Nanobody replacements against an HTH crp-type domain

The target is an HTH crp-type domain-containing protein from Eubacteriales.

Target sequence: MLNIVSMKNISLTQKIEFTSKRTTREKLLAYLATEAKKSGSSHFCIPFNRQELADYLSVERSAMSAELSKLRDDGVLKFHKNQFDLL

Starting nanobody, numbered sequentially along the chain: QVQLVESGGGLVQVGGSLRLSCVVSGSIGIIIKEGWYRQAPGKRREMVADIISGTTLEYAGSVKGRFTISRDNAKKTSYLQMNNVKPEDTGVYYCRLLSSGPYWGQGTQVTVSS

Computed backbone of the complex, before any changes:
């Protein structure tokens, strides 16, 4: 019993580790896509400030802010405070 | 690399119908939006129809009720069904995919004649 459960947990952990190699950019895009879906619009507000969002996504705040700026510069989104527009 | 190829453009009479297709090839990450934009000469490129996060449909007010966007996931193809076309629908139609960046097709001309 324990060996079978332990092997399943190790396998799931390894699978999670491989699939959890999402970049900060990918985590941001996945989150923002979910919020847009919930709002039914390309324009929406999120319930987090930048520190709270970074904590929620388990990313460094400075890295997240840099990625948000890159996404804006790449023409993917606009933002002001908690307001986002998917472009 | 991602490539988008539009087809189905051409000449259509006022009140007629036309179906545009956009085939997407290549490796695509998270899809934020996919849809259709158009540009008439001397005007800005404008959104016509979008699928937001794979579920929410958004239409420009000028085409709502006349145009329908849809997707065939197996063929990696999106469609714009244009019904009851008007002269103001004339322009170059671009399919667009928004993921890690914006991706555009080369465009297909739609010309509405009286």
């Amino acid at each position: 019993m324990l060996n079978i459960v332990s092997m399943k947990n190790i396998s799931l952990t390894q699978k999670i580790e491989f699939t959890s190699k999402r970049t900060t950019r990918e985590k941001l895009l996945a989150y923002l896509a979910t919020e847009a879906k919930k709002s039914g619009s390309s324009h929406f507000c999120i319930p987090f400030n930048r520190q709270e969002l970074a904590d929620y996504l388990s990313v460094e705040r400075s890295a997240m802010s840099a990625e948000l700026s890159k996404l804006r510069d790449d023409g993917v989104l606009k933002f002001h405070k908690n307001q986002f527009d998917l472009l | 690399q991602v490539q988008l190829v539009e087809s189905g453009g051409g000449l259509v009479q006022v009140g007629g119908s036309l179906r545009l297709s956009c085939v997407v090839s290549g490796s695509i990450g998270i899809i934020i939006k996919e849809g259709w934009y158009r540009q008439a000469p001397g005007k800005r490129r404008e959104m016509v129809a979008d699928i937001i996060s794979g579920t929410t449909l958004e239409y420009a007010g000028s085409v709502k009720g006349r145009f329908t966007i849809s997707r065939d996931n197996a063929k990696k193809t999106s469609y714009l069904q244009m019904n009851n076309v008007k002269p103001e629908d004339t322009g170059v139609y671009y399919c667009r995919l928004l993921s890690s960046g914006p991706y555009w097709g080369q465009g297909t001309q739609v010309t509405v004649s009286s």

All structures and changes in binding described here come from computation, not from measurement.

What does Lys33Leu do to the starting binder, our first reference? In CDR1, Lys33 lies against target Leu86 and hydrogen-bonds to its backbone. Predicted affinity is far lower, and the mutant cannot be placed reliably on the target. A leucine side chain cannot donate that hydrogen bond, which may be the reason.

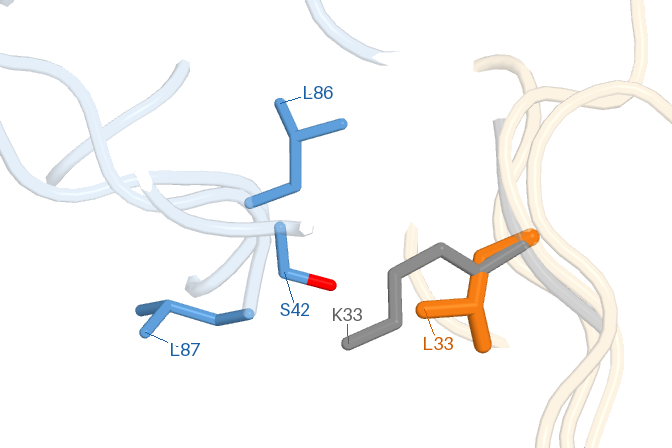
Lys33Leu overlaid on the reference pose, with the old side chain gray, the new one orange, and target Ser42, Leu86 and Leu87 blue. In every panel, a dashed line is a polar contact in that particular model; the text goes by what most predictions agree on, which may be fewer bonds.

How does Ile52Leu fare in CDR2, where the isoleucine touches target loop residues Ser41 and Ser42? It ranks higher and becomes the reference. Leu52 contacts Ser41 and the target's helical Ala36. Moving the branch farther from the backbone probably gives this hydrophobic side chain a better fit where helix meets loop.

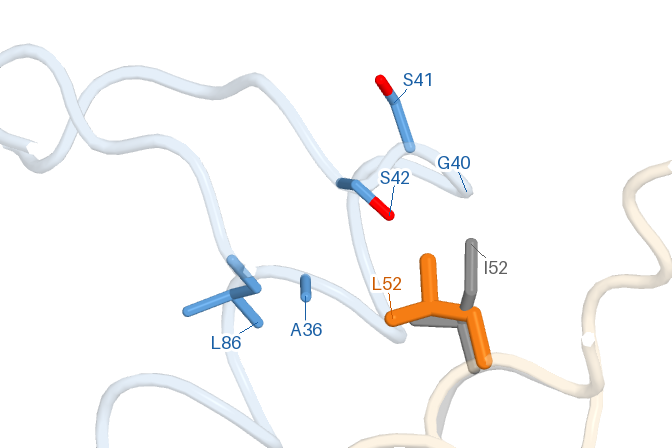
Ile52Leu beside target Ala36, Ser41 and Ser42.

What follows from Ile30Ser/Thr55Asp? Ile30 in CDR1 rests on target Leu29 and Ala30, and Thr55 in CDR2 on target Lys37. The pair is expected to hurt greatly. Ser30 has no stable partner and Asp55 only grazes Lys37, despite their opposite charges. Binder Ile32 and Lys33 also lose their packing against target Leu86, and binder Ser53 its hydrogen bond. Lost nonpolar contact is a likely cause, though neither replacement can be singled out.

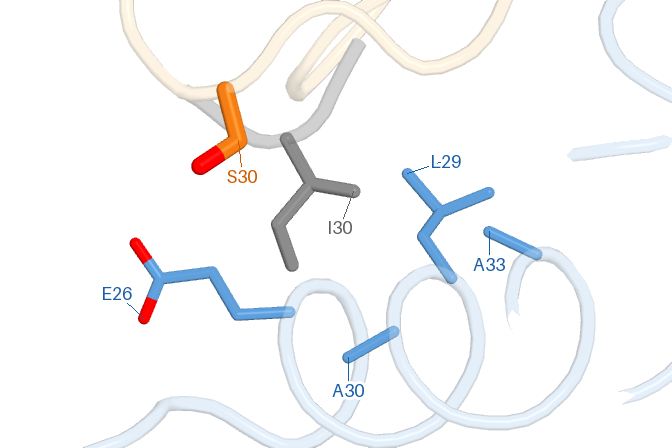
Ile30Ser beside target Glu26, Leu29, Ala30 and Ala33.

What happens with Ser53Val? This CDR2 serine hydrogen-bonds to the backbone of target Ala33 and touches target Lys37. The replacement is predicted to boost binding and joins the reference. Val53 gives up the bond and nestles against both residues, suggesting that this helical surface rewards nonpolar contact more than a hydroxyl.

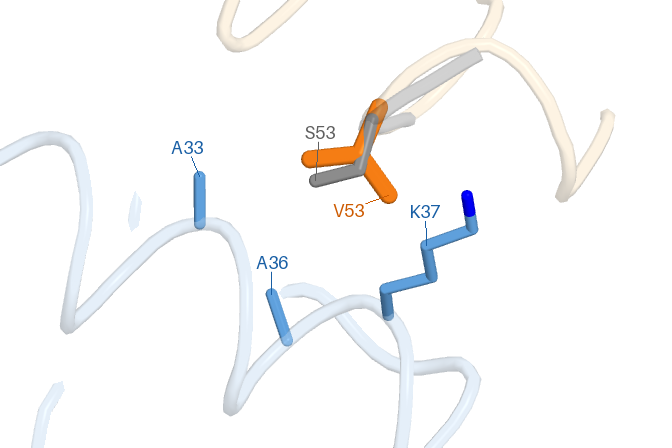
Ser53Val beside target Ala33, Ala36 and Lys37.

Does Gly101Ser matter in CDR3, where the glycine only brushes target Val76? Predicted affinity is about the same, and the reference stands. Ser101 makes only faint contact with target Arg25 and Val76, apparently too little to count.

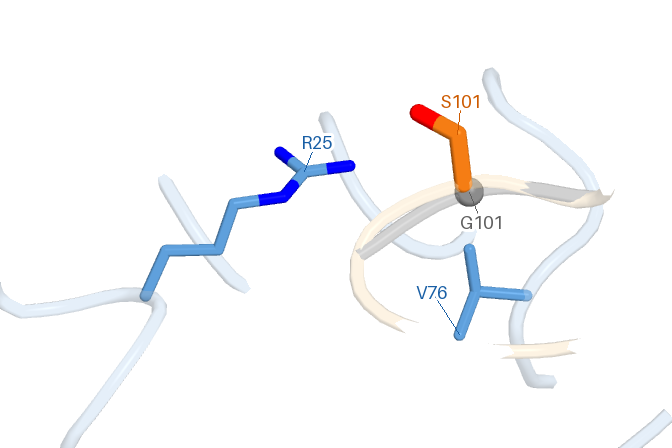
Gly101Ser beside target Arg25 and Val76.

What is the effect of Thr56Ser, at a CDR2 residue in marginal contact with target Gly40? It is computed to be unfavorable. Ser56 stays marginal and binder Thr55 gains contact with Gly40, but binder Val53 loses its packing against target Ala33 and Lys37. The cost may therefore be indirect, through a shift of the loop.

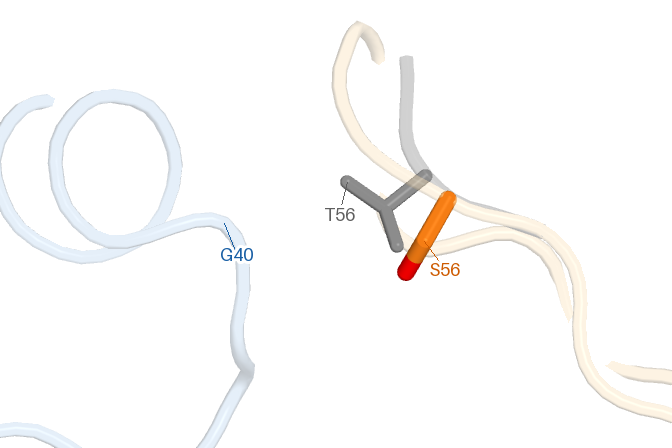
Thr56Ser beside target Gly40.

Where does Pro102Val rank, given that this CDR3 proline hardly reaches target Asp74 and Val76? It comes out about level with the reference and is set aside. Val102 does settle against target Gly75 and Val76, but the added contact brings no clear predicted gain.

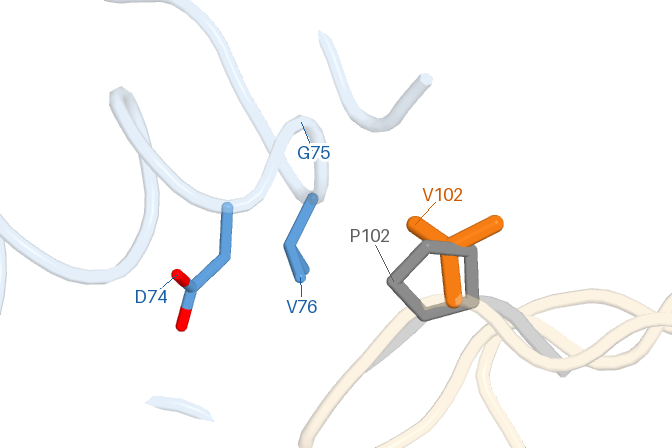
Pro102Val beside target Asp74, Gly75 and Val76.

What does Ser100Asp change? In CDR3, Ser100 hydrogen-bonds to target Arg25 through both backbone and side chain. Predicted binding is essentially unchanged, so serine stays. Asp100 keeps only the backbone bond, and attraction to the positive arginine may offset the one it loses.

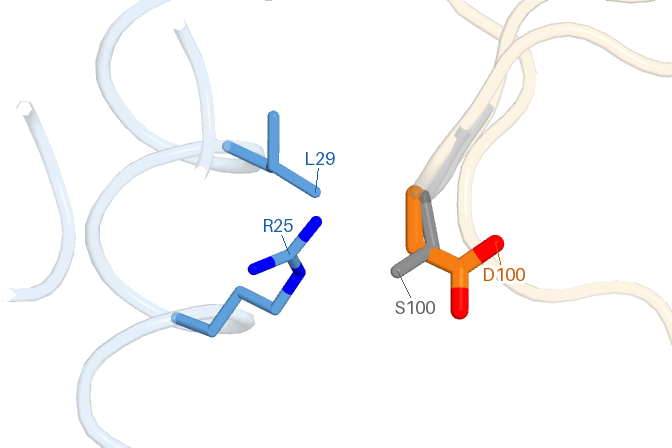
Ser100Asp beside target Arg25 and Leu29.

How does Thr56Ile compare, replacing the threonine that skims target Gly40? It ranks about the same and is not kept. Ile56 sits more closely against Gly40. Isoleucine shares threonine's branched beta carbon, which serine lacks, so shape may matter more here than the hydroxyl.

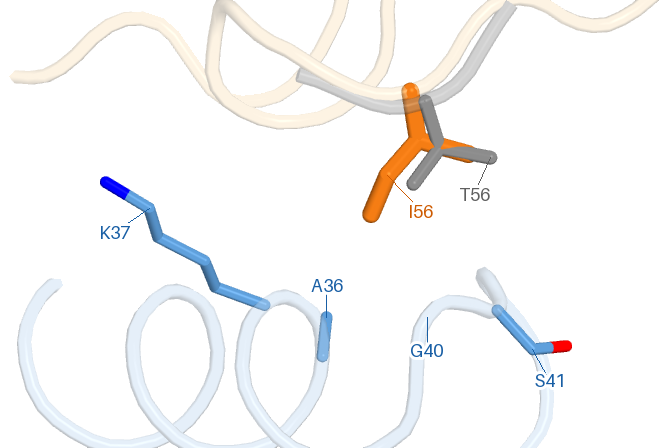
Thr56Ile beside target Ala36, Lys37, Gly40 and Ser41.

What comes of Leu98Val in CDR3, where the leucine lies against target Val76 and Leu87? It is predicted to diminish binding sharply. Val98 reaches only Val76, and binder Lys33 loses a hydrogen bond that it makes to target Ser42 in the reference. Valine seems too short to span the two hydrophobic partners.

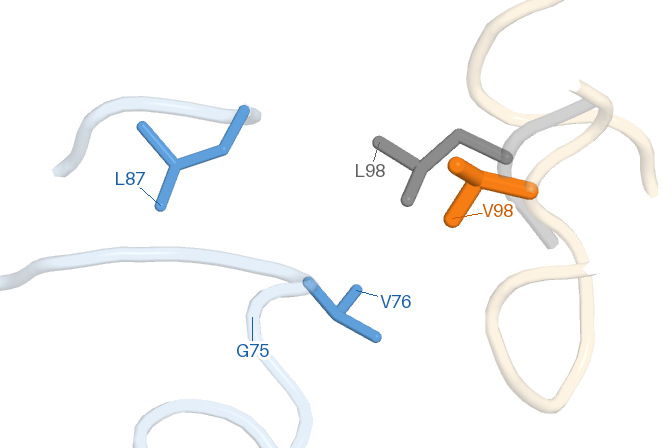
Leu98Val beside target Gly75, Val76 and Leu87.

What about Arg96Ile, at the CDR3 arginine that hydrogen-bonds to the backbone of target Leu87? The mutant ranks far lower. Ile96 touches Leu87 without that bond, and binder Lys33 shifts its own bond from the backbone of target Leu86 to that of Leu87. Binder Thr55 leaves target Lys37, while binder Thr56 and Glu58 gain contacts with target Gly40 and Ser42. These gains apparently cannot replace the original polar anchoring.

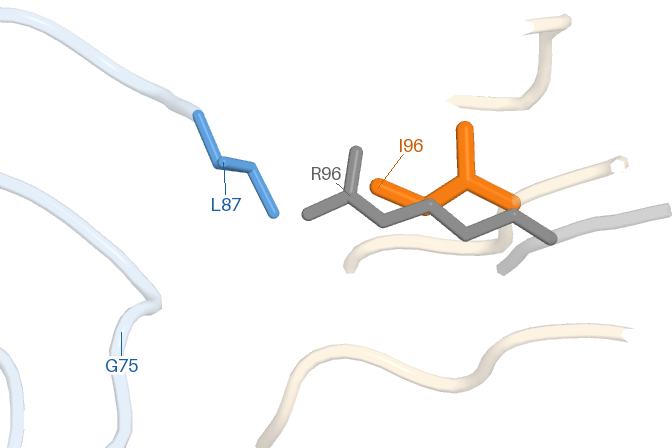
Arg96Ile beside target Gly75 and Leu87.

And Arg96Trp, which puts an aromatic ring in place of the same partner of target Leu87? It is computed to be strongly unfavorable, and no trustworthy bound arrangement emerges. With the isoleucine result, this suggests that the end of the target chain calls for arginine's flexible reach and charged hydrogen-bond donors.

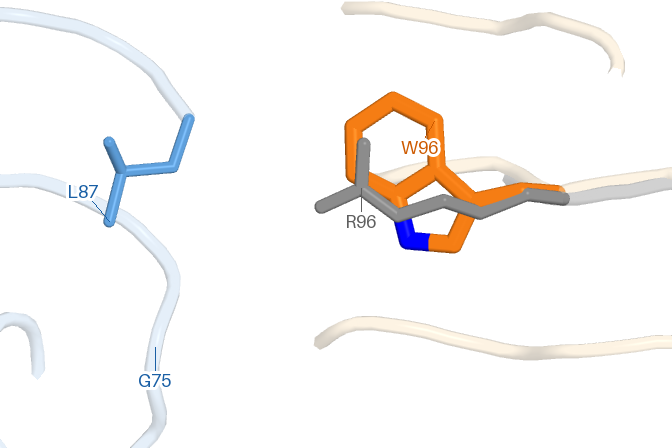
Arg96Trp overlaid on the reference pose, beside target Gly75 and Leu87.

What does Ile32Leu/Pro102Val do? Ile32 in CDR1 contacts target Leu29 and Leu86, while Pro102 is at the fringe of target Asp74 and Val76. The pair is expected to help, and both replacements enter the reference. Leu32 meets target Ala33 and Leu86, Val102 meets target Gly75 and Val76, and binder Leu98 gains contact with Leu86. Since Pro102Val alone makes little difference, the gain probably comes from the fit of Leu32, by itself or together with the valine.

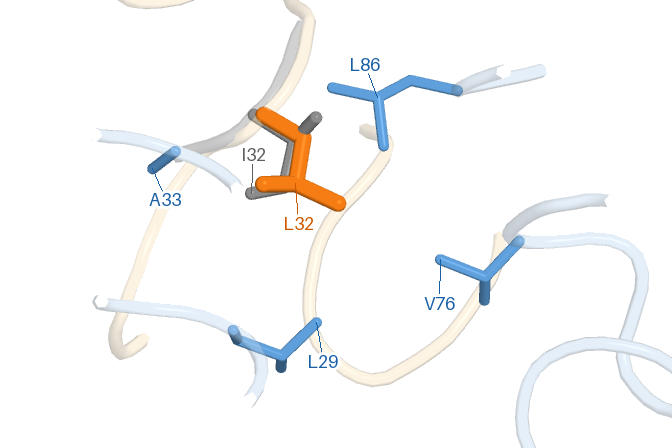
Ile32Leu beside target Leu29, Ala33, Val76 and Leu86.

How does Thr56Pro/Val102Ala fare, with Thr56 just reaching target Gly40 and Val102 resting on target Gly75 and Val76? Predicted affinity is lower. Pro56 has no lasting contact and Ala102 only glancing ones. Binder Leu52 trades target Ser42 for Ala36, while binder Val53 and Thr55 lose target Ala36 and Lys37, respectively. Proline may distort CDR2, but its effect cannot be separated from the alanine's.

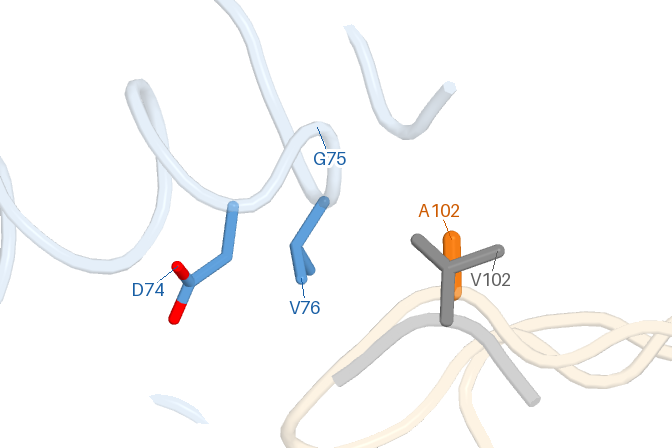
Val102Ala beside target Asp74, Gly75 and Val76.

What is the result of Ile30Tyr, where the isoleucine covers target Leu29 and Ala30? The mutant ranks lower. Tyr30 touches the same two helical residues, so the contacts do not explain the drop. The bulkier ring may simply fit less comfortably.

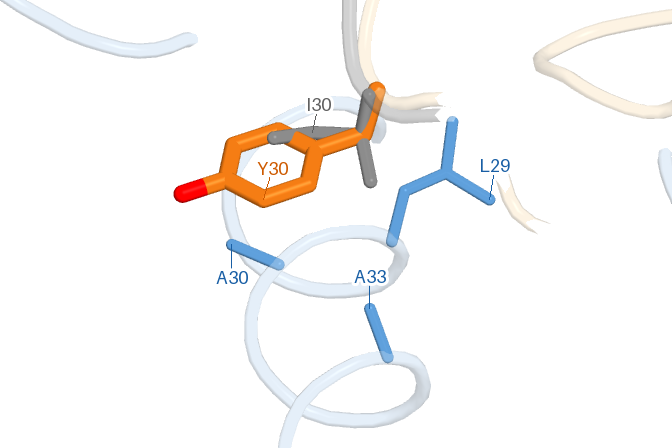
Ile30Tyr beside target Leu29, Ala30 and Ala33.

What happens with Leu52Asn/Ser100Arg? In the present reference, Leu52 lies against target Ser41 and Ser42, and Ser100 hydrogen-bonds to target Arg25. A large fall in affinity is predicted. Asn52 exchanges its packing for a hydrogen bond to Ser42, while Arg100 keeps only the backbone bond to Arg25 and touches target Leu29. Binder Thr56 gains a bond to the backbone of target Gly40, but binder Ile30, Lys33 and Thr55 lose contacts. Lost packing or repulsion between the arginines could each contribute.

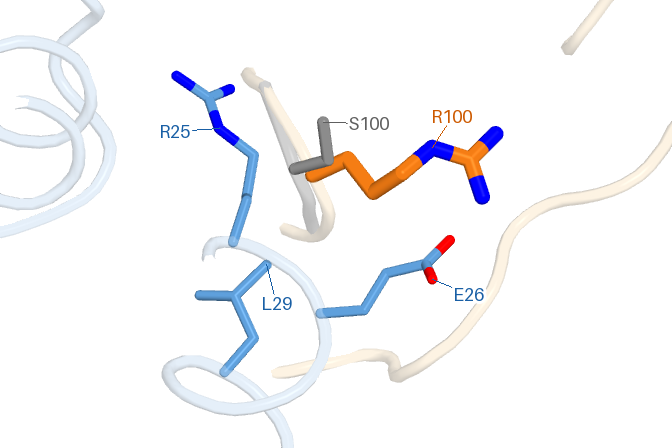
Ser100Arg beside target Arg25, Glu26 and Leu29.

How does Leu32Gln affect the binder, whose leucine sits against target Ala33 and Leu86? It is expected to hurt severely, and the modelled complex has no dependable pose. A polar amide is probably costly to bury between these nonpolar side chains.

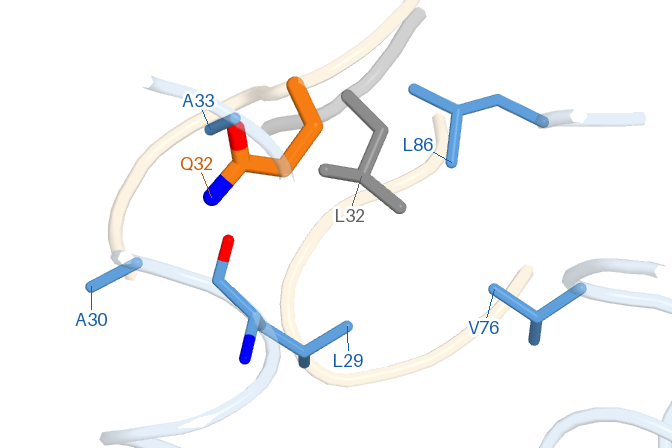
Leu32Gln overlaid on the reference pose, beside target Leu29, Ala33 and Leu86.

Where does Ile30Val/Glu58Ser land? Ile30 contacts target Leu29 and Ala30, and Glu58 in CDR2 now hydrogen-bonds to target Ser42. The pair is computed to be roughly neutral and is not adopted. Val30 keeps both partners, Ser58 holds no consistent contact, and binder Lys33 also loses its bond to Ser42. Those bonds appear dispensable, unless the valine compensates for them.

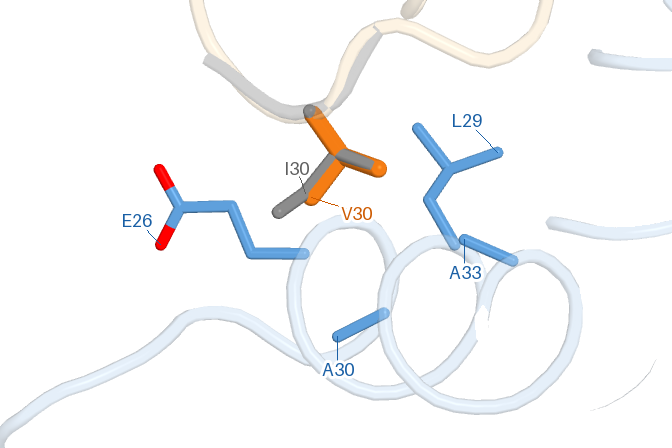
Ile30Val beside target Glu26, Leu29, Ala30 and Ala33.

What does Ile30Lys/Ser100His bring, given Ile30's contact with target Leu29 and Ala30 and Ser100's bonds to target Arg25? It is predicted to diminish binding. Lys30 touches target Ala33 instead, while His100 leans on Arg25 and retains the backbone bond but not the side-chain one. Uncovering the nonpolar patch is a plausible cause, though either replacement could be responsible.

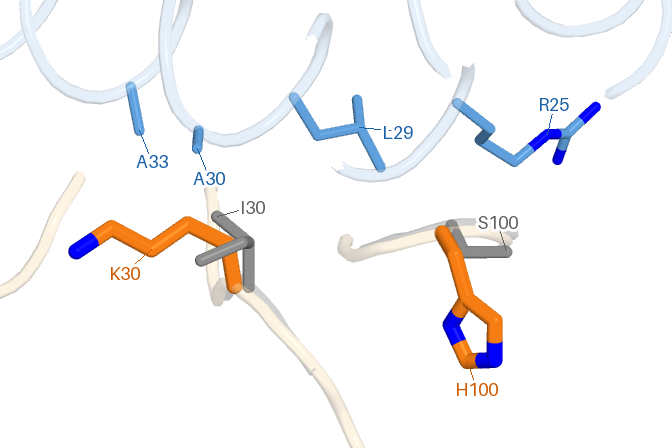
Ile30Lys/Ser100His beside target Arg25, Leu29, Ala30 and Ala33.

The best design overall carries Ile32Leu/Ile52Leu/Ser53Val/Pro102Val. Its predicted affinity is far higher than that of the starting nanobody, and its interface is modelled with confidence.

Final sequence: QVQLVESGGGLVQVGGSLRLSCVVSGSIGIILKEGWYRQAPGKRREMVADILVGTTLEYAGSVKGRFTISRDNAKKTSYLQMNNVKPEDTGVYYCRLLSSGVYWGQGTQVTVSS

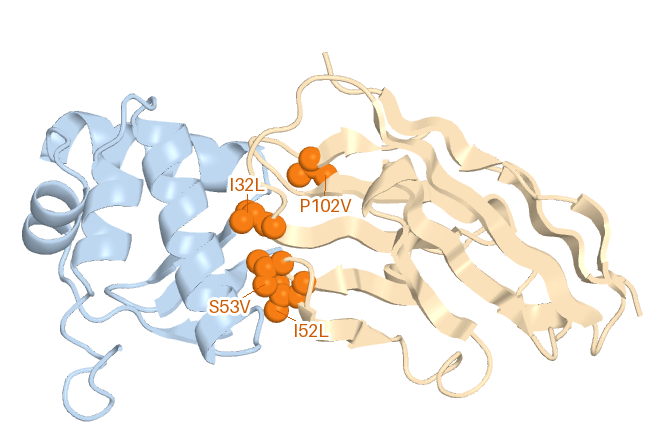
The whole final complex, with the target pale blue, the binder pale orange and the side chains that differ from the start as orange spheres.

Against this target, the predictions favor a binder that combines polar anchors with well-fitted aliphatic side chains. The anchors are binder Lys33 and Arg96, which hydrogen-bond to the backbone of target Leu86 and Leu87. Around them, leucine is favored at binder position 32, against target Ala33 and Leu86, and at position 98, across target Val76, Leu86 and Leu87. Along the target's helix and the loop after it, the preferred binder residues are isoleucine or perhaps valine at 30, valine at 53 and leucine at 52.

The binder has more freedom at the edges, where threonine or isoleucine at 56, serine or aspartate at 100, glycine or serine at 101, and proline or valine at 102 rank alike. The predictions argue against making either anchor hydrophobic, shortening Leu98, or placing glutamine at 32, tyrosine at 30 or serine at 56. Polar or charged residues at 30 and asparagine at 52 also look unfavorable, although that evidence comes only from paired replacements.